# A helical minibinder against a DUF952 protein

A tryptophan is the only aromatic residue in the site examined here, on a DUF952 domain-containing protein from Alphaproteobacteria. It lies in a short helix, followed by glutamates, small nonpolar residues and a lysine. All structures and outcomes described below were predicted by computation, and none was measured in an experiment.

Target sequence: MFKNDVIYKIIKKSEWEEAVAKGTYNGSSDDIRDGFIHFSAYDQVKGTLDKHFKDQKGLVLLKIAVERLPAEALKWEKSRNGQEFPHLYSNLDPGAVVGMEELPDHGWCGFSKDN

Starting binder, 78 residues: NIFTEAQLLFILRFLRRLYRRADQRRKRAKSGGAGSRRTIRMLERMMKGLRKLAVFYQTQLFKVRDEKARSRKRRRNQ

Folding the sequences together gives this model.
């Protein structure tokens, strides 16, 4: 059992705006193909950004409260490298999001520590 | 915050209904060939505005819910 209170999703700002307007987020094309929404723990965000979102612009980082997710739908599953990632086997209710920050166009160095 | 959680949920539900209706009209206009490019652009502009409004009120809802959680915690600690 992991102790993470929050998990993170990198998406386009336009996708987030659409999800809020529709009242649900169905996942990226990769999420739909795989059958679950891919999320990241805090220490996995930079790796995910560097590996899958390099040179993309207009990105936001969503902070999701795990307590607001259907507990039975959230599973921590191993990738090919053995590291566990949070996977959500449902659509995401925008109400589960507790924070959002716009990502700079060429990297993310973690959350500001002075807030 | 000048809005209650119930008021924000009502506003969001209303905006989402308007958004879905505009999206349906836009899709019909595109697929039927009867809609003008002007009508389609107007609907897309309306949808863009509705998205921005929905995000604004969703953000207010985050704030109201966060304040309620903080208030409940303070009461339990007294």
């Amino acid at each position: 059992m992991f102790k993470n209170d929050v998990i993170y999703k990198i998406i386009k700002k336009s996708e987030w705006e659409e999800a809020v307007a529709k009242g649900t987020y169905n996942g990226s094309s990769d999420d739909i193909r795989d059958g679950f929404i891919h999320f990241s723990a805090y220490d996995q965000v930079k790796g995910t950004l560097d590996k899958h979102f390099k040179d993309q612009k207009g990105l936001v980082l969503l902070k999701i409260a795990v307590e607001r997710l259907p507990a039975e739908a959230l599973k921590w599953e191993k990738s090919r490298n053995g590291q566990e990632f949070p996977h959500l086997y449902s659509n995401l209710d925008p109400g589960a999001v507790v924070g959002m920050e716009e990502l700079p166009d060429h990297g993310w160095c973690g959350f500001s520590k002075d807030n | 915050n000048i809005f209650t959680e119930a008021q924000l949920l009502f506003i969001l539900r209303f905006l989402r209904r308007l958004y879905r209706r505009a999206d349906q009209r836009r899709k019909r206009a595109k697929s039927g060939g009867a809609g003008s490019r002007r009508t389609i652009r107007m609907l897309e502009r309306m949808m863009k505005g509705l998205r921005k409004l929905a995000v604004f009120y969703q953000t207010q809802l985050f704030k109201v819910r966060d304040e309620k959680a903080r208030s409940r915690k303070r009461r339990r600690n007294q």

In the starting model, two binder helices lay against the target helix bearing Trp16. Binder helix 1 presented Arg16, Tyr19 and Arg20 to its end, from Val20 to the loop residue Gly23. Binder helix 2 set Arg51, Ala54, Val55 and Gln58 against the face formed by target Glu17, Glu18, Val20 and Ala21. Farther along, binder Phe62 touched target Trp16 and Val97, and binder Arg65 approached target Arg68. Each replacement was made in the best design so far, called the working design, and compared with it.

## 1. R16M

The replacement R16M, in binder helix 1, was disfavored by the calculation. Arginine had donated a hydrogen bond to the backbone of target Val20 while resting against Ala21, Lys22 and Gly23. Methionine kept that packing but had no donor to offer, which probably accounted for the loss. Binder Phe62 also parted from target Trp16.

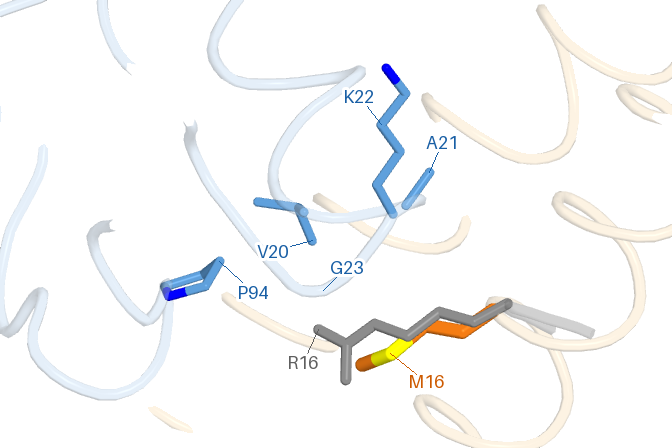
R16M, with the old side chain in gray, the new one in orange, and target Val20, Ala21, Lys22, Gly23 and Pro94 in blue. These views use one predicted model apiece and draw its polar contacts as dashes; the text follows the consensus of the predictions, so the two can differ.

## 2. R16Y

With R16Y, the binder was predicted to bind far more weakly. No reliable pose emerged, so the tyrosine's contacts could not be described. Tyrosine can donate a hydrogen bond, but its hydroxyl sits at the tip of a large, rigid ring, perhaps poorly placed for the target backbone that arginine had reached.

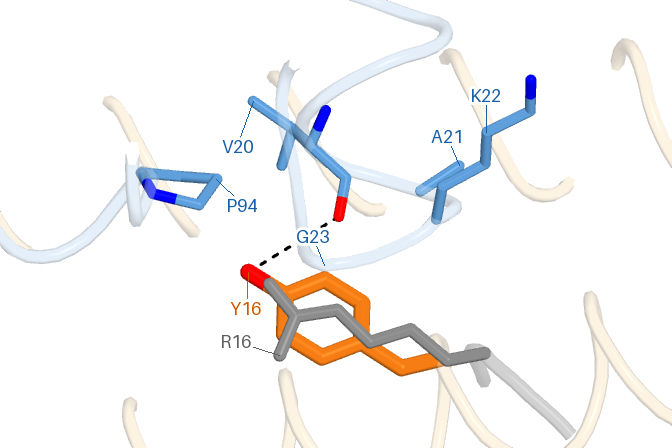
R16Y beside target Val20 through Gly23 and Pro94.

## 3. A54W

The modelled interface deteriorated sharply with A54W, in binder helix 2. The alanine methyl group had rested on target Val20 and Ala21, whereas the tryptophan design could not be placed with confidence. A contact made by so short a side chain implies closely apposed helices, with little room for an indole ring.

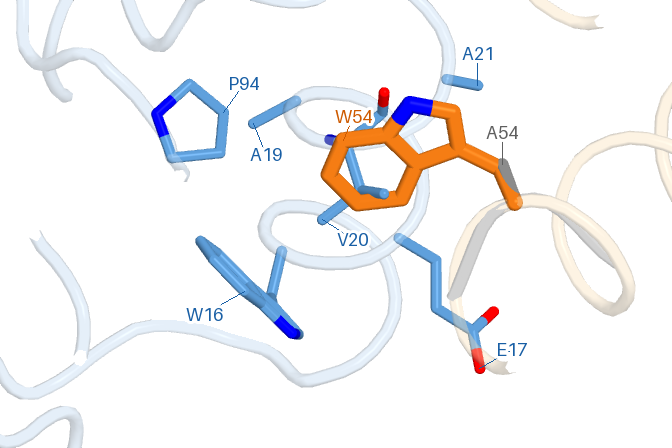
A54W laid onto the earlier design's pose, with target Trp16, Glu17, Ala19, Val20, Ala21 and Pro94.

## 4. V55Q

At the next binder position, V55Q left predicted binding about the same. Valine had touched target Glu17 and Val20, and glutamine retained only Glu17. Meanwhile, binder Gln58 reached target Trp16 and binder Phe62 reached target Gly99, possibly in compensation. The position tolerated a longer, polar side chain, but the working design kept valine.

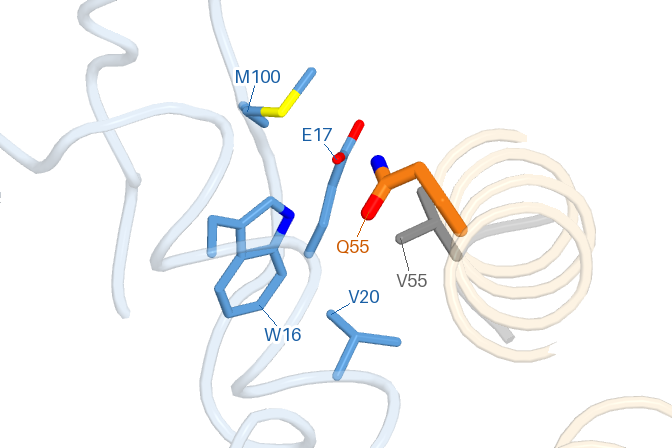
V55Q among target Trp16, Glu17, Val20 and Met100.

## 5. Y19M

The calculation strongly disfavored Y19M, in binder helix 1. Tyrosine had covered target Ala21 and Lys22, and with methionine the placement of the binder became uncertain. A flat ring offers a broad surface to a methyl group and to the hydrocarbon part of a lysine, and a flexible nonpolar chain apparently could not stand in for it.

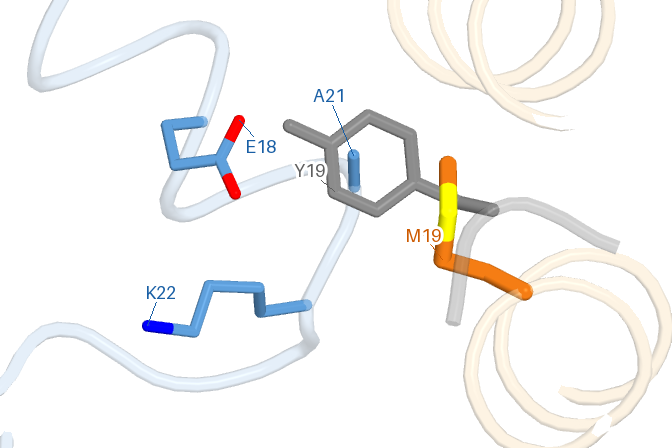
Y19M near target Glu18, Ala21 and Lys22.

## 6. A54M

The A54M design was predicted to bind much more weakly. Methionine still touched target Ala21 but lost alanine's contact with Val20. Binder Tyr19 also came away from target Lys22, although binder Phe62 gained target Gly99. Changes on both binder helices suggested that even flexible bulk here disturbed the seating of the whole binder.

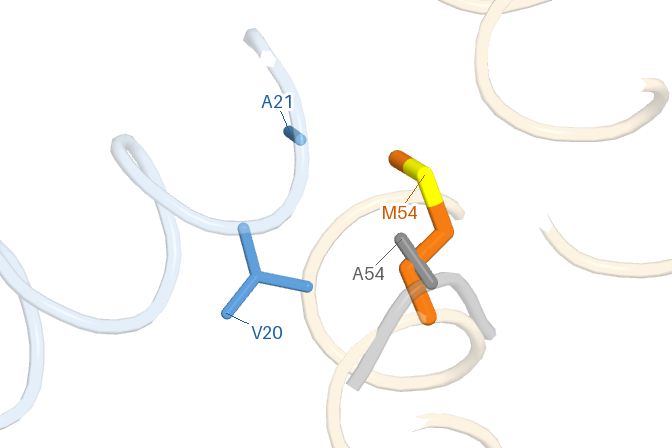
A54M with target Val20 and Ala21.

## 7. A54L

Leucine at the same position, A54L, was heavily disfavored by the calculation. It too kept target Ala21 and lost Val20, while binder Tyr19 and Phe62 lost target Lys22 and Trp16, respectively. Leucine is hydrophobic and forms helices readily, so its size was the likelier problem.

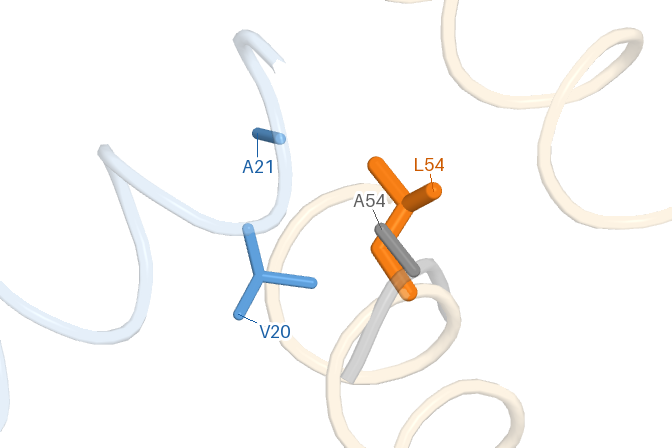
A54L with target Val20 and Ala21.

## 8. Y19A

With Y19A, the modelled interface deteriorated severely. Alanine removed the ring that had lain over target Ala21 and Lys22, and no dependable arrangement of the complex remained. Together with the methionine result, this pointed to a need for tyrosine's ring, its hydroxyl or both. The starting sequence was still the working design.

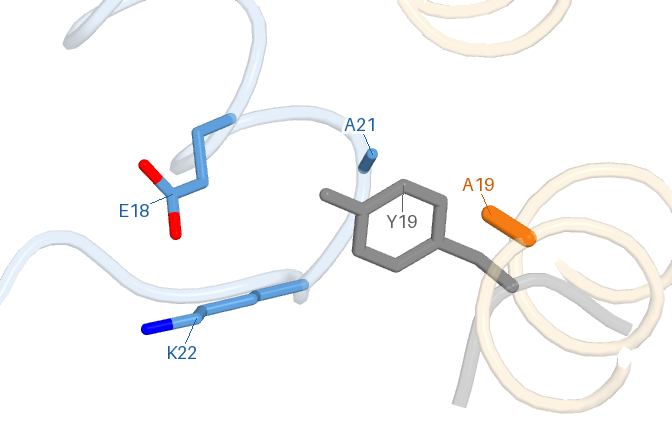
Y19A near target Glu18, Ala21 and Lys22.

## 9. R16H

The replacement R16H was favored by the calculation and entered the working design. Histidine preserved the hydrogen bond to the backbone of target Val20 and the packing against Lys22 and Gly23. It gave up target Ala21, and binder Phe62 lost target Trp16, so the contacts alone did not explain the gain. A compact donor may have made the same bond while sacrificing less conformational freedom than arginine.

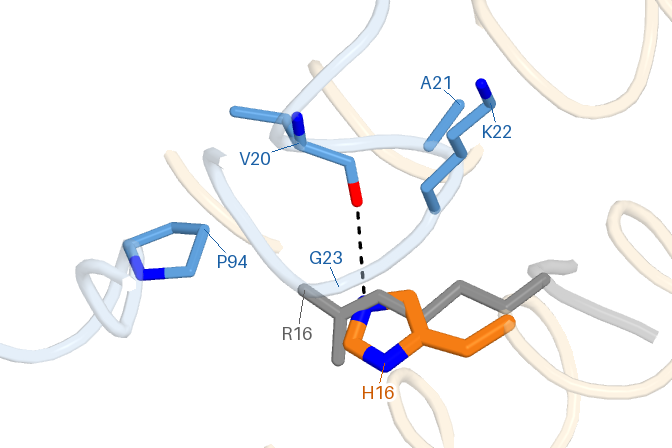
R16H beside target Val20 through Gly23 and Pro94.

## 10. R20V

One turn along binder helix 1, R20V gave a design predicted to bind more weakly, and arginine stayed. Arginine had formed a hydrogen bond to the backbone of target Lys22, a residue that valine only grazed. The missing bond need not have been the cause, since valine also removed a long, charged side chain and is less suited to a helix.

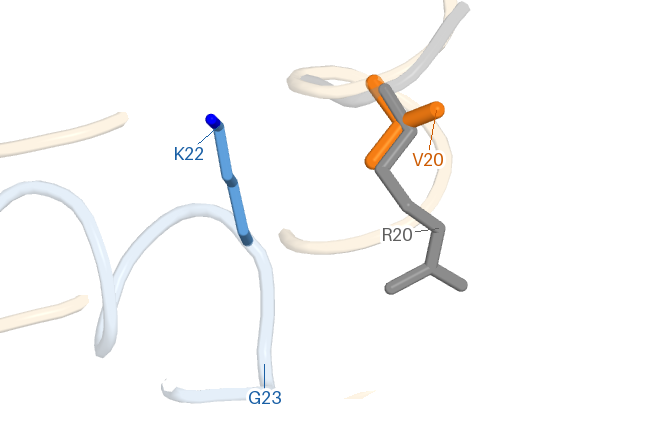
R20V next to target Lys22 and Gly23.

## 11. R65W

The modelled interface improved with R65W, in binder helix 2, and the replacement was carried forward. In the working design, arginine had hydrogen-bonded to the backbone of target Gly95 but had also lain against target Arg68, bringing like charges together. Tryptophan surrendered the bond and packed against target Arg68 and Val98. Binder Gln58 gained target Trp16 and binder Phe62 gained target Met100, while binder Val55 lost target Val20. Relief of repulsion and a broad aromatic surface both plausibly helped, though this design could not separate them.

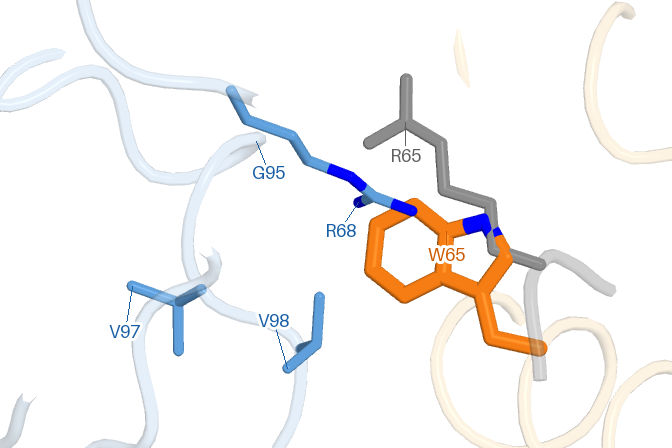
R65W among target Arg68, Gly95, Val97 and Val98.

## 12. H16N

With H16N, the binder was predicted to bind more tightly, and this became the working design. Asparagine kept histidine's contacts with target Lys22 and Gly23, and it hydrogen-bonded to the backbone of Ala21 as well as Val20. Carbonyl groups in the last turn of a helix lack their usual helical partners, and a short amide seemed well shaped to satisfy them.

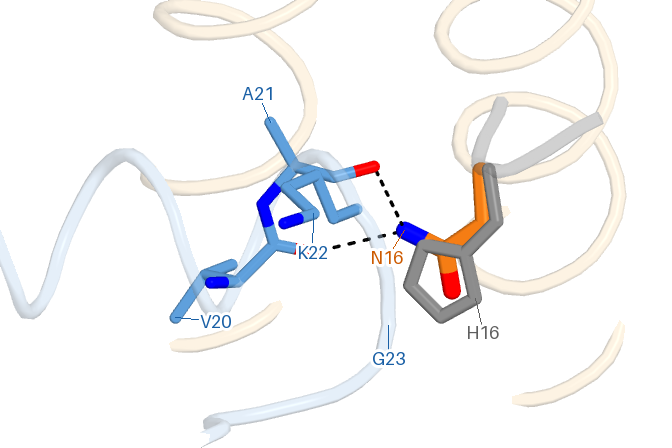
H16N beside target Val20, Ala21, Lys22 and Gly23.

## 13. R20K

The calculation was indifferent to R20K, so the binder retained arginine. Like valine, lysine lost the backbone hydrogen bond to target Lys22 and scarcely reached that residue, yet it paid no evident penalty. The bond therefore appeared dispensable, and length, positive charge or helix preference more probably distinguished lysine from valine.

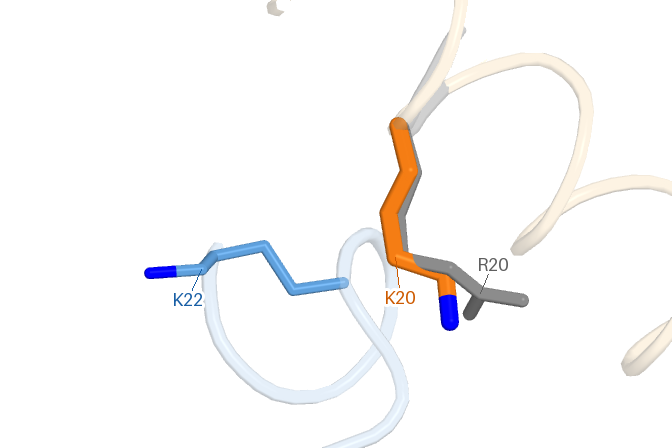
R20K next to target Lys22.

## 14. R70V

Farther along binder helix 2, R70V made no appreciable difference to predicted binding and was not adopted. Neither arginine nor valine held a persistent contact with the target, consistent with a position outside the interface. Binder Trp65 lost a contact it made with target Gly95 in the working design, without apparent cost.

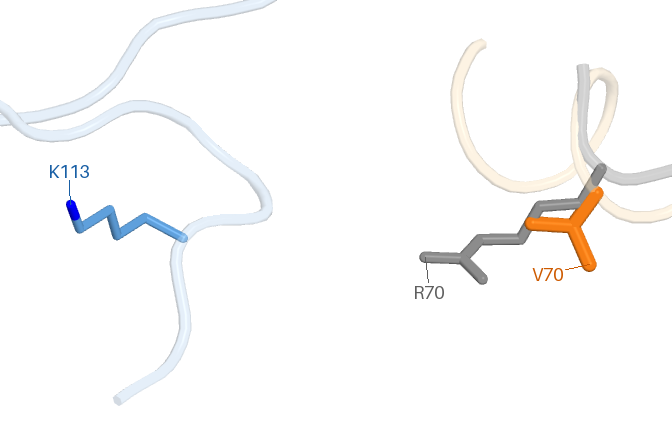
R70V shown with target Lys113.

## 15. A54R

The A54R design was strongly disfavored by the calculation. In the working design, alanine sat against target Val20, and with arginine no trustworthy pose was found. Target Glu17 and Glu18 offered opposite charges nearby, but size seemed to outweigh any attraction, in keeping with the tryptophan, methionine and leucine designs.

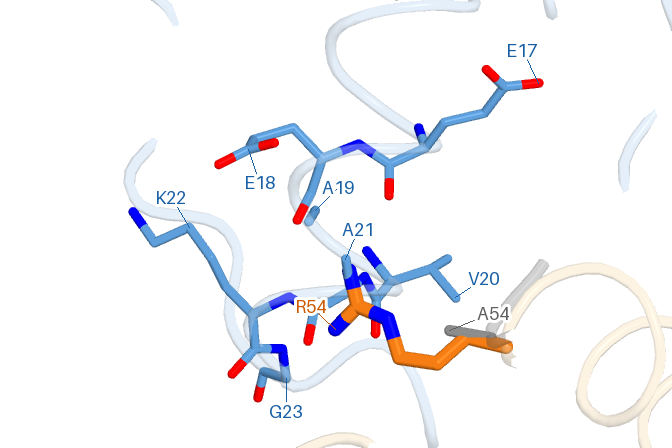
A54R laid onto the earlier design's pose, with target Glu17 through Gly23.

## 16. Q58M

The modelled interface neither improved nor deteriorated with Q58M, in binder helix 2, and glutamine was kept. Both side chains lay against target Trp16 and Val20. They have similar lengths, which suggested that reach mattered more here than the polarity of the tip.

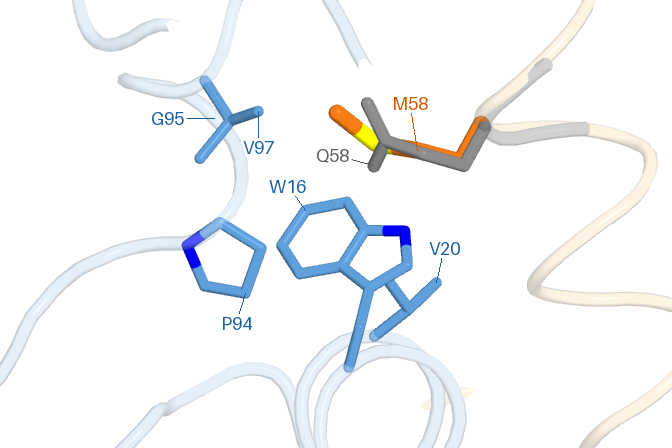
Q58M among target Trp16, Val20, Pro94, Gly95 and Val97.

## The resulting design

Design 12 was the best overall. It differed from the start by R16N and R65W and was predicted to bind far more tightly, with a confidently modelled interface.

Final sequence: NIFTEAQLLFILRFLNRLYRRADQRRKRAKSGGAGSRRTIRMLERMMKGLRKLAVFYQTQLFKVWDEKARSRKRRRNQ

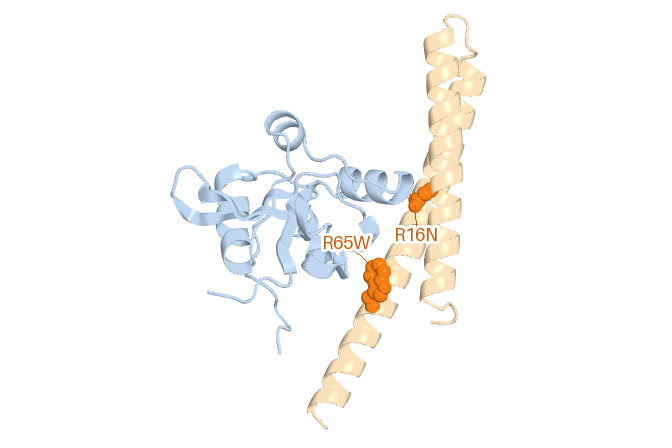
The whole final complex, with the target in pale blue, the binder in pale orange and the side chains that differ from the start as orange spheres.

## What the target asked of a binder

The predictions favored a compact hydrogen-bond donor at binder position 16, facing the backbone of target Val20 and Ala21. Asparagine served best, followed by histidine and arginine. They also favored tyrosine at binder position 19, which in the final model covered target Glu18, Ala21 and Lys22 and hydrogen-bonded to Glu18. At binder position 20, either long, basic side chain sufficed.

On binder helix 2, the predictions favored alanine at position 54, close against target Val20, and tryptophan at position 65, against target Arg68, Gly95 and Val98. Binder Arg51 formed a salt bridge with target Glu18, and binder Phe62 lay along target Val97 through Met100, but neither was varied, so their importance remained untested. Binder positions 55 and 58 each accepted a polar and a nonpolar residue.

The calculation weighed most heavily against enlarging binder Ala54, replacing Tyr19 with a nonaromatic residue, or putting tyrosine at position 16. It also disfavored methionine at position 16, valine at position 20, and an arginine facing target Arg68.